Editing an antibody Fv against serine O-acetyltransferase

A lysine stood out at this site, its long, positively charged side chain set in a loop between a pair of asparagines and a valine. The target was serine O-acetyltransferase from the Vibrio harveyi group. Every structure and outcome here came from a structural model, so the effects are likely but unverified predictions.

Target: MQVDKICVALYRCSYFFYNNKLKLIANIFRLLNVIIFSCHISPKAKLGKGIKLAHPTGIVIGDGVEVGDNCLIAQNVTLGVKNFYRNEYPKIGDNVVICANAVVLGDISVGNNVIIGANSTVIFDVPNNKVAIGSPARFKEFVL

Starting Fv: VH: QVQLVQSGAEVKKPGSSVKVSCKASGGSSDLYAISWVRQAPGQGLEWMGSITTLYNVQNYAQKFQGRVTITADESTSTAYMELSSLRSEDTAVYYCAREYDLRFDHWGQGTLVTVSS VL: DIQMTQSPSSVSASVGDRVTITCRASQGIKKFLNWYQQKPGKAPKLLIYAASNLQSGVPSRFSGSGSGTDFTLTISSLQPEDFATYYCQQIYDNTTFGQGTKVEIK

Modelled complex:
């Protein structure tokens, strides 16, 4: 049995029990993901069919995150809020690959068939069929 | 400075194929896509497809799916567009363009491909 | 495919005139729209990106506006060197260009 399928199954159980008003049971499955894989995947997140969590460790997926079908999320990826005072989460389309250590934050849309490159910070909308890369991408004037 | 230099003009017979090259120089360390856009005489711009460097991900316009193949050779910083089963209506100037940060900021000089009997 | 429809197809104007070109998308494209200028025998030149941002080196008489489906390129005071064909481009789902607008100087 592939390790990533276990991490996904724990999330699916947490989502199921959360949506059936069994929050305590849902939290047990969430905590198992934290203990076993060091992955913080909210039971409220909506992850589509066929999701793969490649090397599932250090993945963080916030409450309002939506991810479409057949996506791949690599290690140490964060999908969450940009602003602590606003519960605004990214919405991600189908067939998206989110490479290692990428950070996707805020009320943004990522389209279908997108690749988000490793170590990238995505805080803006990404249209369909694109590769998004950089940290911060394209406006980098931070020469230290 | 980014420069895109394309291969020279070609005359082709119907049913054959053509392969146009586009060599990029300057700024090769950044991620970008190379798109191919054609323009028939007196007509507008028509996007054919693209390839994203480093990831070698191709996207094709539906009209050209199955006839166009876009490749890249990173060791020479050169992209290629091959269009097969040529017809007279494929007579056009073929441009390569660099897509960076969601815009086509640099264009090649264009390559005239003439398809005639 | 997202269809991009420009109007007018051509315009004839005098130096100093304000020229407005519109571009309509067949579906919402947010602000993923660019404008290009093309002179005869030359490759297109980027003018405006993300609907309203002026590309570096482009004169400030060019401006863009709009979002969603309706977009506008404006030349505030037409100059002789602005004789060209102008294209809009959506980059929201792959890409498509409008059919072009030819600006002629009288």
């Amino acid at each position: 049995m592939q390790v990533d399928k276990i991490c996904v199954a724990l999330y699916r159980c947490s989502y199921f029990f959360y949506n059936n008003k069994l929050k305590l049971i849902a939290n047990i499955f969430r905590l198992l993901n934290v203990i076993i894989f060091s992955c913080h995947i909210s039971p409220k997140a909506k992850l589509g069919k066929g999701i793969k969590l490649a090397h599932p460790t250090g993945i963080v997926i916030g409450d309002g995150v939506e991810v479409g079908d057949n996506c791949l999320i690599a290690q140490n990826v964060t999908l969450g809020v940009k602003n602590f005072y606003r519960n605004e989460y990214p919405k991600i389309g189908d067939n998206v690959v989110i490479c290692a250590n990428a950070v996707v934050l805020g009320d943004i849309s990522v389209g279908n068939n997108v690749i988000i490159g490793a170590n990238s910070t995505v805080i803006f909308d990404v249209p369909n069929n694109k590769v998004a890369i950089g940290s911060p991408a394209r406006f980098k004037e931070f020469v230290l | 400075q980014v420069q895109l230099v394309q291969s020279g003009a070609e005359v082709k017979k119907p049913g054959s194929s053509v392969k146009v090259s586009c060599k990029a120089s300057g700024g090769s360390s950044d991620l970008y896509a190379i798109s191919w856009v054609r323009q028939a005489p007196g007509q507008g711009l028509e996007w054919m497809g693209s390839i994203t460097t480093l990831y070698n991900v191709q996207n094709y316009a539906q009209k050209f799916q199955g006839r166009v193949t876009i490749t890249a050779d990173e060791s020479t910083s050169t992209a290629y567009m091959e269009l097969s089963s040529l017809r007279s209506e494929d007579t056009a100037v073929y441009y390569c363009a660099r897509e960076y940060d969601l815009r086509f900021d640099h264009w090649g000089q264009g390559t005239l491909v003439t398809v005639s009997s | 495919d997202i269809q991009m429809t420009q109007s007018p197809s051509s315009v004839s104007a005098s130096v100093g005139d304000r020229v407005t070109i519109t571009c309509r998308a067949s579906q919402g494209i947010k602000k993923f729209l660019n404008w290009y200028q093309q002179k005869p025998g030359k490759a297109p030149k980027l003018l405006i990106y993300a609907a309203s941002n002026l590309q570096s080196g482009v004169p400030s008489r060019f401006s863009g506006s709009g979002s969603g489906t309706d977009f506008t390129l404006t030349i505030s005071s037409l100059q002789p060197e602005d004789f060209a064909t102008y294209y809009c481009q959506q980059i929201y789902d792959n890409t498509t260009f409008g059919q072009g607008t030819k600006v002629e100087i009288k």

Binder residues are marked HC (heavy chain) or LC (light chain) and numbered sequentially along each chain; unmarked residues are the target's. At the start, that lysine, K130, formed a salt bridge with HC E99. HC Y55 rested on I115 and V131, LC F32 lay against D125 and P127, and CDR-L3 hydrogen-bonded to N128 and N129. Each variant was built on the best design so far, the incumbent.

Variant 1. HC T52→Y / LC I91→W was set against the incumbent, and its predicted binding was inferior. In CDR-H2, the tyrosine kept threonine's contact with V131 and added a hydrogen bond to K130. In CDR-L3, isoleucine had nestled against K130, whereas tryptophan only grazed it and P127. Perhaps the bulky rings fitted poorly around the lysine.

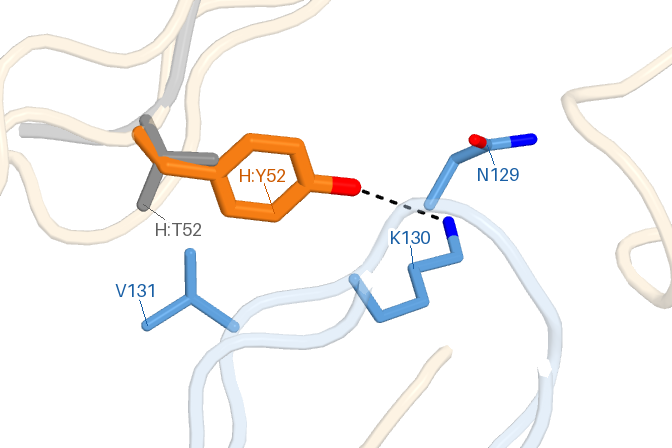
HC T52→Y near N129, K130 and V131, with the old side chain gray, the new one orange and target residues blue. Throughout, dashed lines are the polar contacts of just the one model drawn; the description keeps to bonds found in a majority of the models.

Variant 2. With HC Y55→R / LC F32→L / LC I91→L / LC D93→N, the modelled complex seemed far more loosely bound. The model could not place this binder reliably, so its new contacts were unknown. A charge had replaced the ring on hydrophobic I115 and V131, and the ring against P127 was gone too. Either was a plausible cause, though the edits could not be separated.

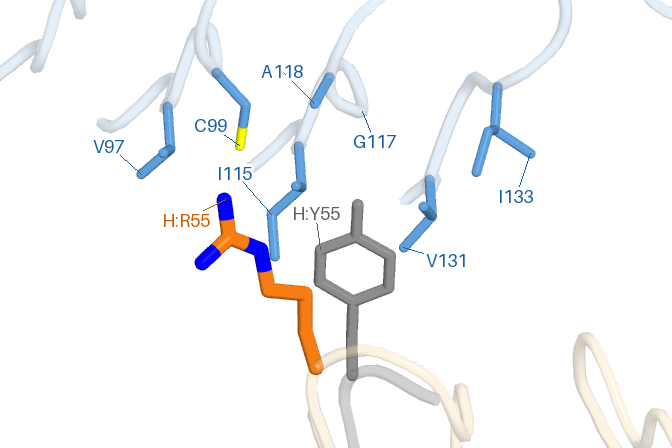
HC Y55→R near I115, V131 and I133, with the variant laid onto the earlier design's pose.

Variant 3. The predicted outcome of HC T52→E / LC Y92→Q for engagement of the target was an improvement. Glutamate still leaned on V131, and glutamine kept the backbone-to-backbone hydrogen bond with N128, which needs no particular side chain. The binder settled differently: LC F32 gained V126, while HC L31 left I133, HC D101 stopped packing against R138 and LC D93 against N128. These contacts did not clearly explain the gain. Both edits entered the new incumbent.

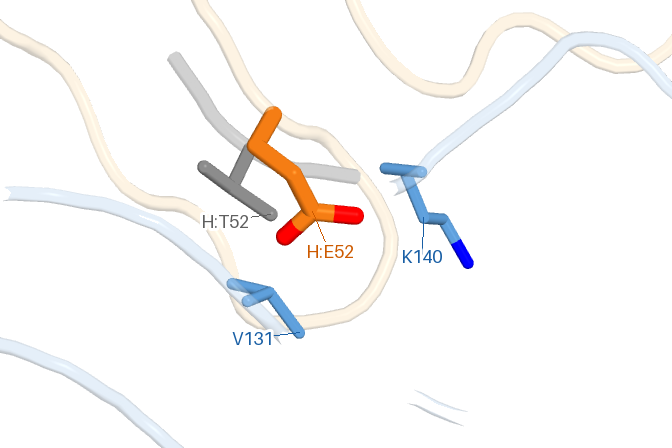
HC T52→E beside V131 and K140.

Variant 4. HC Y32→N / HC I34→L / HC Y100→T / LC D93→R was worth a look, because it severely impaired predicted binding. No dependable arrangement emerged. HC Y32 in CDR-H1 had rested on F142, HC Y100 in CDR-H3 had skimmed K140 and E141, and HC I34 had made no lasting contact. Shrinking the tyrosines may have removed support, and arginine may have been a poor substitute for the short acid hydrogen-bonded to N129.

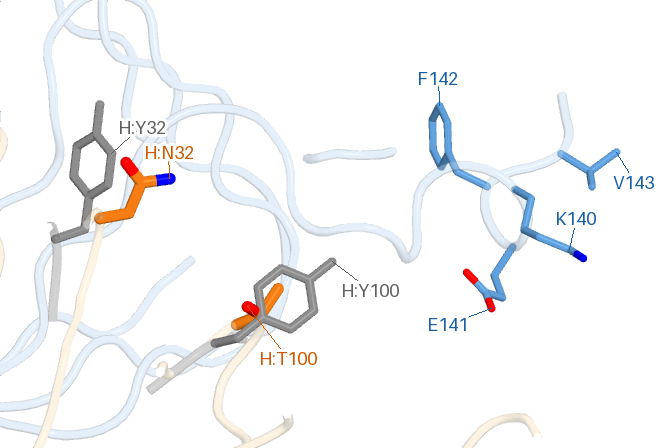
HC Y32→N / HC Y100→T near K140, E141, F142 and V143.

Variant 5. Carrying HC Y32→L / HC I34→V / HC E52→I / LC Q92→Y, the binder formed a predicted interaction much weaker than the incumbent's. HC L32 gave up F142, and HC V34 remained out of contact. Isoleucine still met V131, and the restored tyrosine kept the backbone bond to N128. LC D93 regained its packing against N128, but LC F32 lost V126. A more hydrophobic partner for V131 was, it seemed, no guarantee of a better fit.

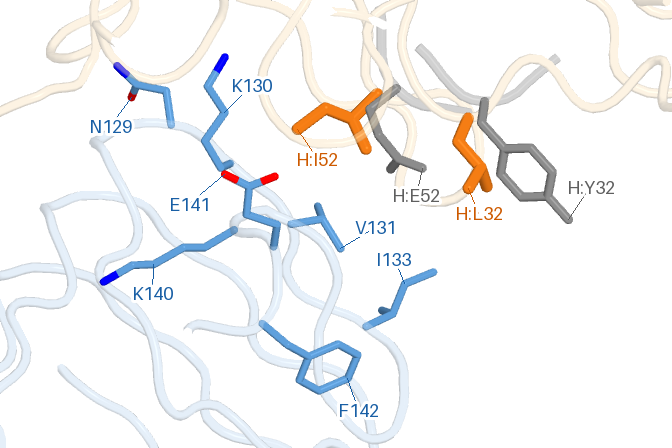
HC E52→I / HC Y32→L near K130, V131, I133 and F142.

Variant 6. Set against the incumbent, HC E52→Q / HC Y100→F / HC D101→P / LC D93→Y was computed to bind less well. The binder moved, with glutamine still on V131. CDR-H3 lost its faint contacts with F139, K140 and E141, and LC Y93 merely brushed N128 where aspartate had hydrogen-bonded to N129. Losing that bond, or the negative charge near a lysine-bearing loop, could have contributed.

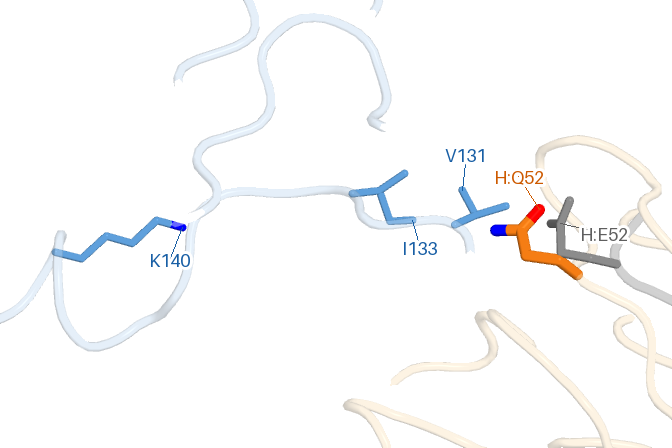
HC E52→Q near V131, I133 and K140.

Variant 7. With HC A33→E / HC L54→S / HC Y100→L / HC D101→N, the modelled complex seemed more tightly bound. Alanine in CDR-H1 had made no lasting contact, but the longer, negatively charged glutamate reached K130 and formed a salt bridge. Serine only grazed I133, where leucine had sat snugly, and the CDR-H3 edits shed light contacts with F139, K140 and E141. The salt bridge was the likeliest explanation, although it was never tested alone. All four edits were carried forward.

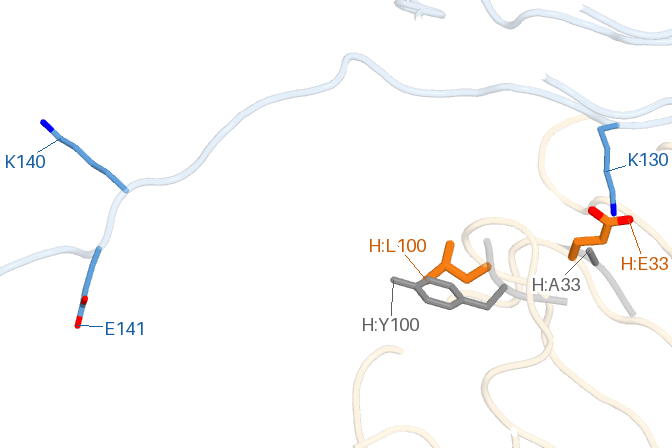
HC Y100→L / HC A33→E with K130, K140 and E141.

Variant 8. The predicted outcome of HC E33→L / HC E52→K / HC Y55→F / HC N59→Q was a large loss. Leucine touched K130 but could not pair with its charge. HC K52 added I115 and a hydrogen bond to the N113 backbone, HC F55 traded V131 and I133 for V97, and HC Q59 lay against N129 without asparagine's bond to its backbone. As the binder shifted, HC Y32 gained V131 and I133, and HC E99 packed against K130. However, the light chain lost V126 and its hydrogen bonds to S109 and the N128 backbone. New packing apparently could not replace the polar anchors.

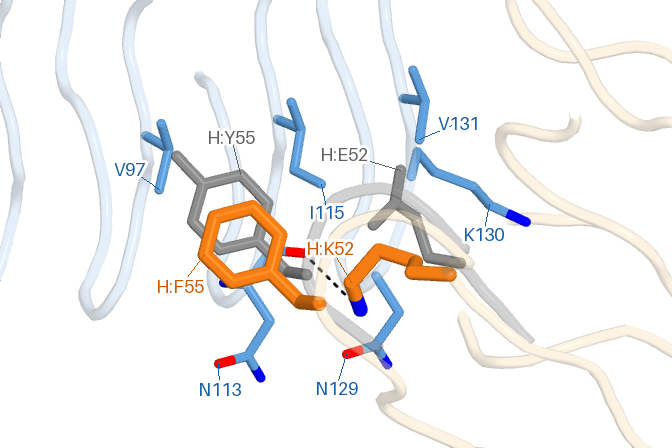
HC Y55→F / HC E52→K near V97, N113, I115 and V131, with the old binder laid onto the new pose.

Variant 9. HC V57→M / LC N94→T deserved a look, because it impaired predicted binding. Valine in CDR-H2 had only skimmed I115 and V131, while methionine stretched along N129, K130 and V131. In CDR-L3, the shorter threonine lost asparagine's hydrogen bond to N129. That bond may have been worth more than the added contact, or methionine may have crowded the loop.

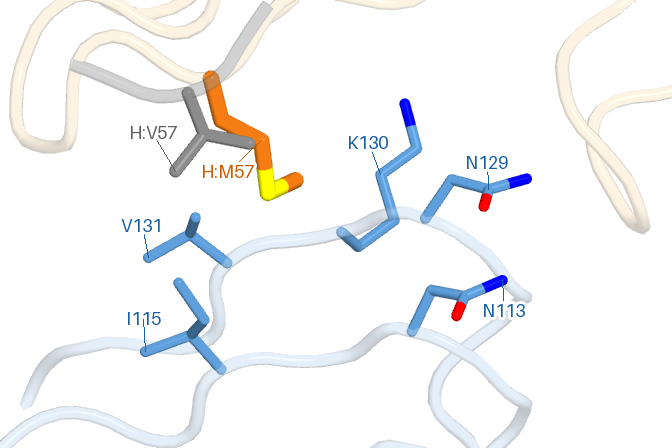
HC V57→M near I115, N129, K130 and V131.

Variant 10. Carrying HC Y55→H / LC K30→T / LC F32→I / LC N94→L, the binder formed a far weaker predicted interaction than the incumbent did. Its position could not be trusted. Tyrosine had covered I115, V131 and I133, and phenylalanine had spanned D125 to P127; their smaller replacements probably offered less surface. The side chains that had hydrogen-bonded to S109 and N129 were also gone.

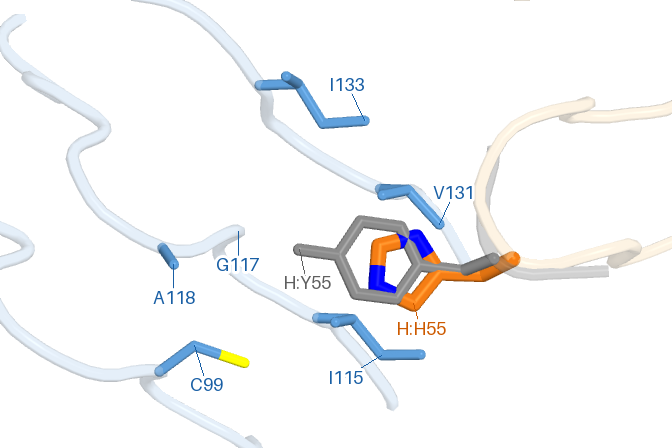
HC Y55→H near I115, V131 and I133.

Variant 11. HC N59→D / LC K30→E / LC F32→H / LC D93→Y was compared with the incumbent, and its predicted binding was far inferior. The model found no convincing placement. In CDR-L1, glutamate replaced the lysine that had bonded to S109, and might have repelled nearby D125, while histidine offered P127 a more polar ring. The other edits altered hydrogen-bond partners of N129. Extra acid, it appeared, was not welcome everywhere.

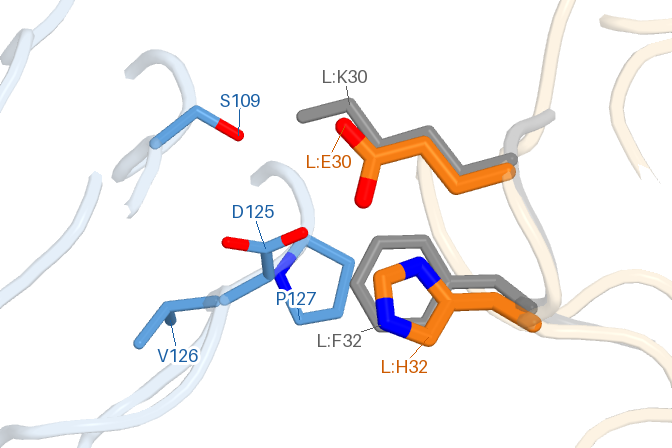
LC F32→H / LC K30→E near S109, D125, V126 and P127, with the variant laid onto the earlier design's pose.

Variant 12. With HC S54→V / LC I91→L, the modelled complex seemed about as tightly bound. Valine made fuller contact with I133 than serine had, and leucine, like isoleucine, just brushed P127. Closer packing at this spot apparently added little, and the incumbent stayed.

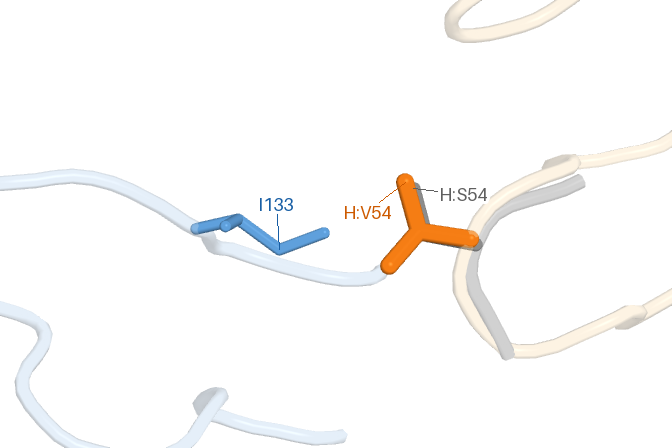
HC S54→V beside I133.

Variant 13. For predicted engagement of the target, HC V57→L / LC K30→T was a loss. Leucine settled against I115, which valine had only skimmed, but the short threonine did not reach S109. HC N59 also lost its bond to the N129 backbone, possibly disturbed by its enlarged neighbour. Again, added hydrophobic contact had come with lost hydrogen bonds.

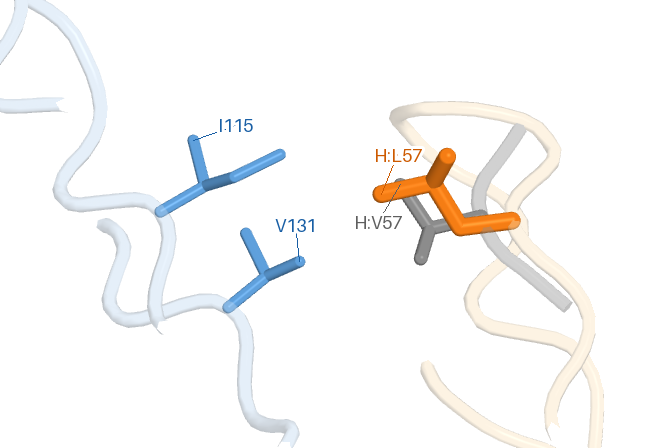
HC V57→L beside I115 and V131.

Variant 14. HC S28→D / LC I91→L merited a look, because it did not appreciably move predicted binding. Neither serine nor aspartate at this CDR-H1 position held a contact, and LC L91 again only grazed P127. Both seemed to be tolerated changes at the margins, and neither was kept.

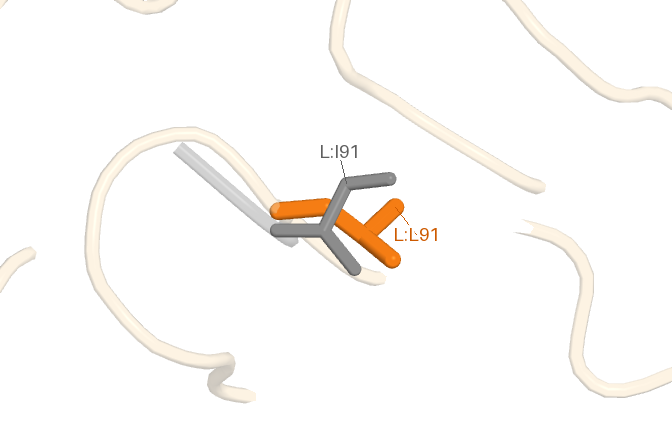
LC I91→L, with no target residue close enough to be drawn.

Variant 15. Carrying HC E52→K / HC Y55→F / HC E99→F / LC F32→L, the binder was predicted to interact much more weakly than the incumbent. No reliable complex emerged. Phenylalanine removed the acid in CDR-H3 that had paired with K130, and lysine brought a like charge to the neighbourhood of V131. The hydroxyl of HC Y55 and the ring over D125 to P127 went too, so unfavorable charge was only one possible cause.

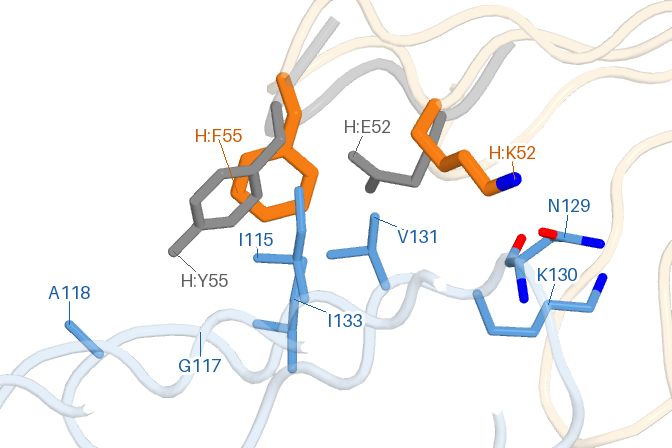
HC Y55→F / HC E52→K near I115, K130, V131 and I133, with the variant laid onto the earlier design's pose.

Variant 16. Set against the incumbent, HC S54→L / HC V57→P / HC N101→D / LC Q92→E showed inferior predicted binding. Leucine recovered I133, aspartate brushed R138 and F139, proline skimmed the same residues as valine, and glutamate kept the backbone bond to N128. Yet the unedited LC K30 lost S109. Proline may have strained CDR-H2, or the new CDR-L3 acid may have diverted that lysine; the contacts did not settle it.

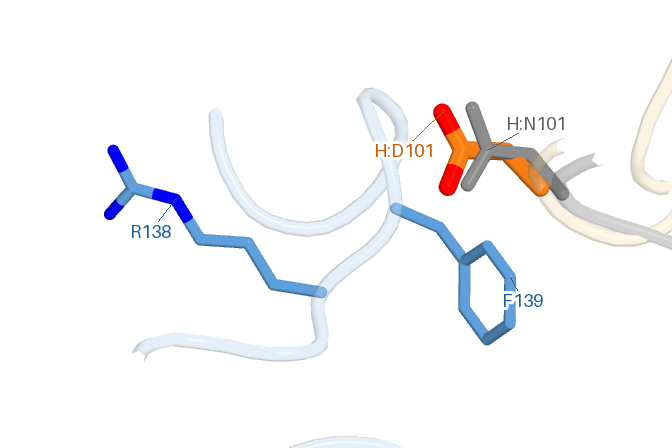
HC N101→D near R138 and F139.

Variant 17. With HC E52→Y / HC N59→L, the modelled complex seemed more loosely bound. Tyrosine kept the contact with V131 but gave up the negative charge. Leucine lay against N129 but, having no polar group, could not bond to its backbone. Either loss could have explained the decline.

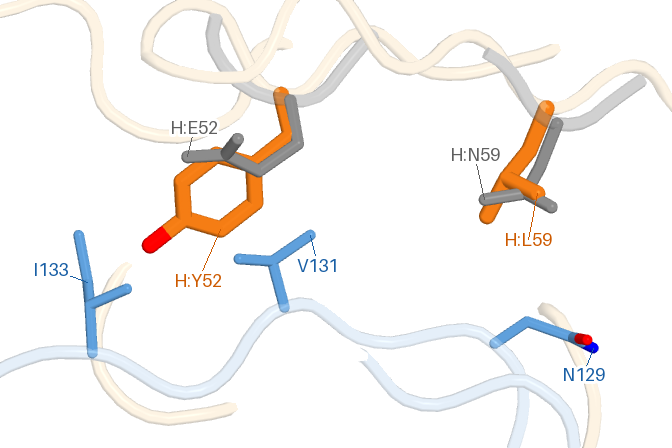
HC E52→Y / HC N59→L near N129, V131 and I133.

The best design overall was variant 7, carrying HC A33→E / HC T52→E / HC L54→S / HC Y100→L / HC D101→N / LC Y92→Q. It was predicted to bind better than the start, with moderate confidence in its interface.

Final Fv: VH: QVQLVQSGAEVKKPGSSVKVSCKASGGSSDLYEISWVRQAPGQGLEWMGSIETSYNVQNYAQKFQGRVTITADESTSTAYMELSSLRSEDTAVYYCARELNLRFDHWGQGTLVTVSS VL: DIQMTQSPSSVSASVGDRVTITCRASQGIKKFLNWYQQKPGKAPKLLIYAASNLQSGVPSRFSGSGSGTDFTLTISSLQPEDFATYYCQQIQDNTTFGQGTKVEIK

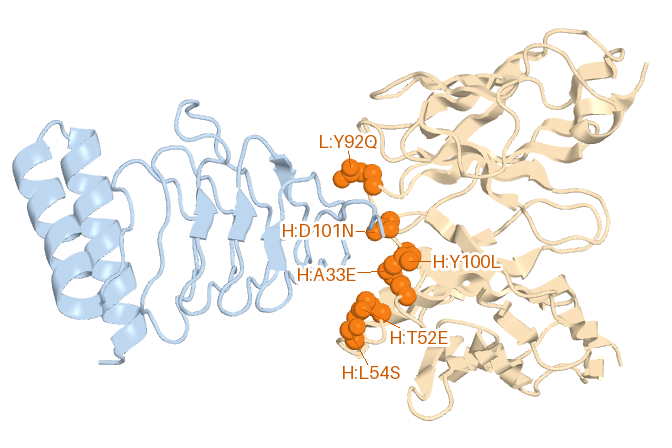
The whole final complex, with the target pale blue, the binder pale orange and side chains that differ from the start as orange spheres.

What did this target want? The predictions favored acids at HC 33 and HC 99 to meet K130, with HC L102 against that lysine and P127. They favored glutamate at HC 52 beside V131, tyrosine at HC 55 over I115, V131 and I133, and phenylalanine at LC 32 along D125 to P127. Short polar side chains, HC N59, LC D93 and LC N94, suited N129, while the long LC K30 reached S109 and LC Q92 held N128 through its backbone.

Modest swaps at HC 28, HC 54 and LC 91 were tolerated. The predictions argued against lysine at HC 52, replacing the aromatic anchors, disturbing HC V57, and trading hydrogen bonds for hydrophobic bulk. Because the edits always came in groups, these remained inferences about which residues carried the interface.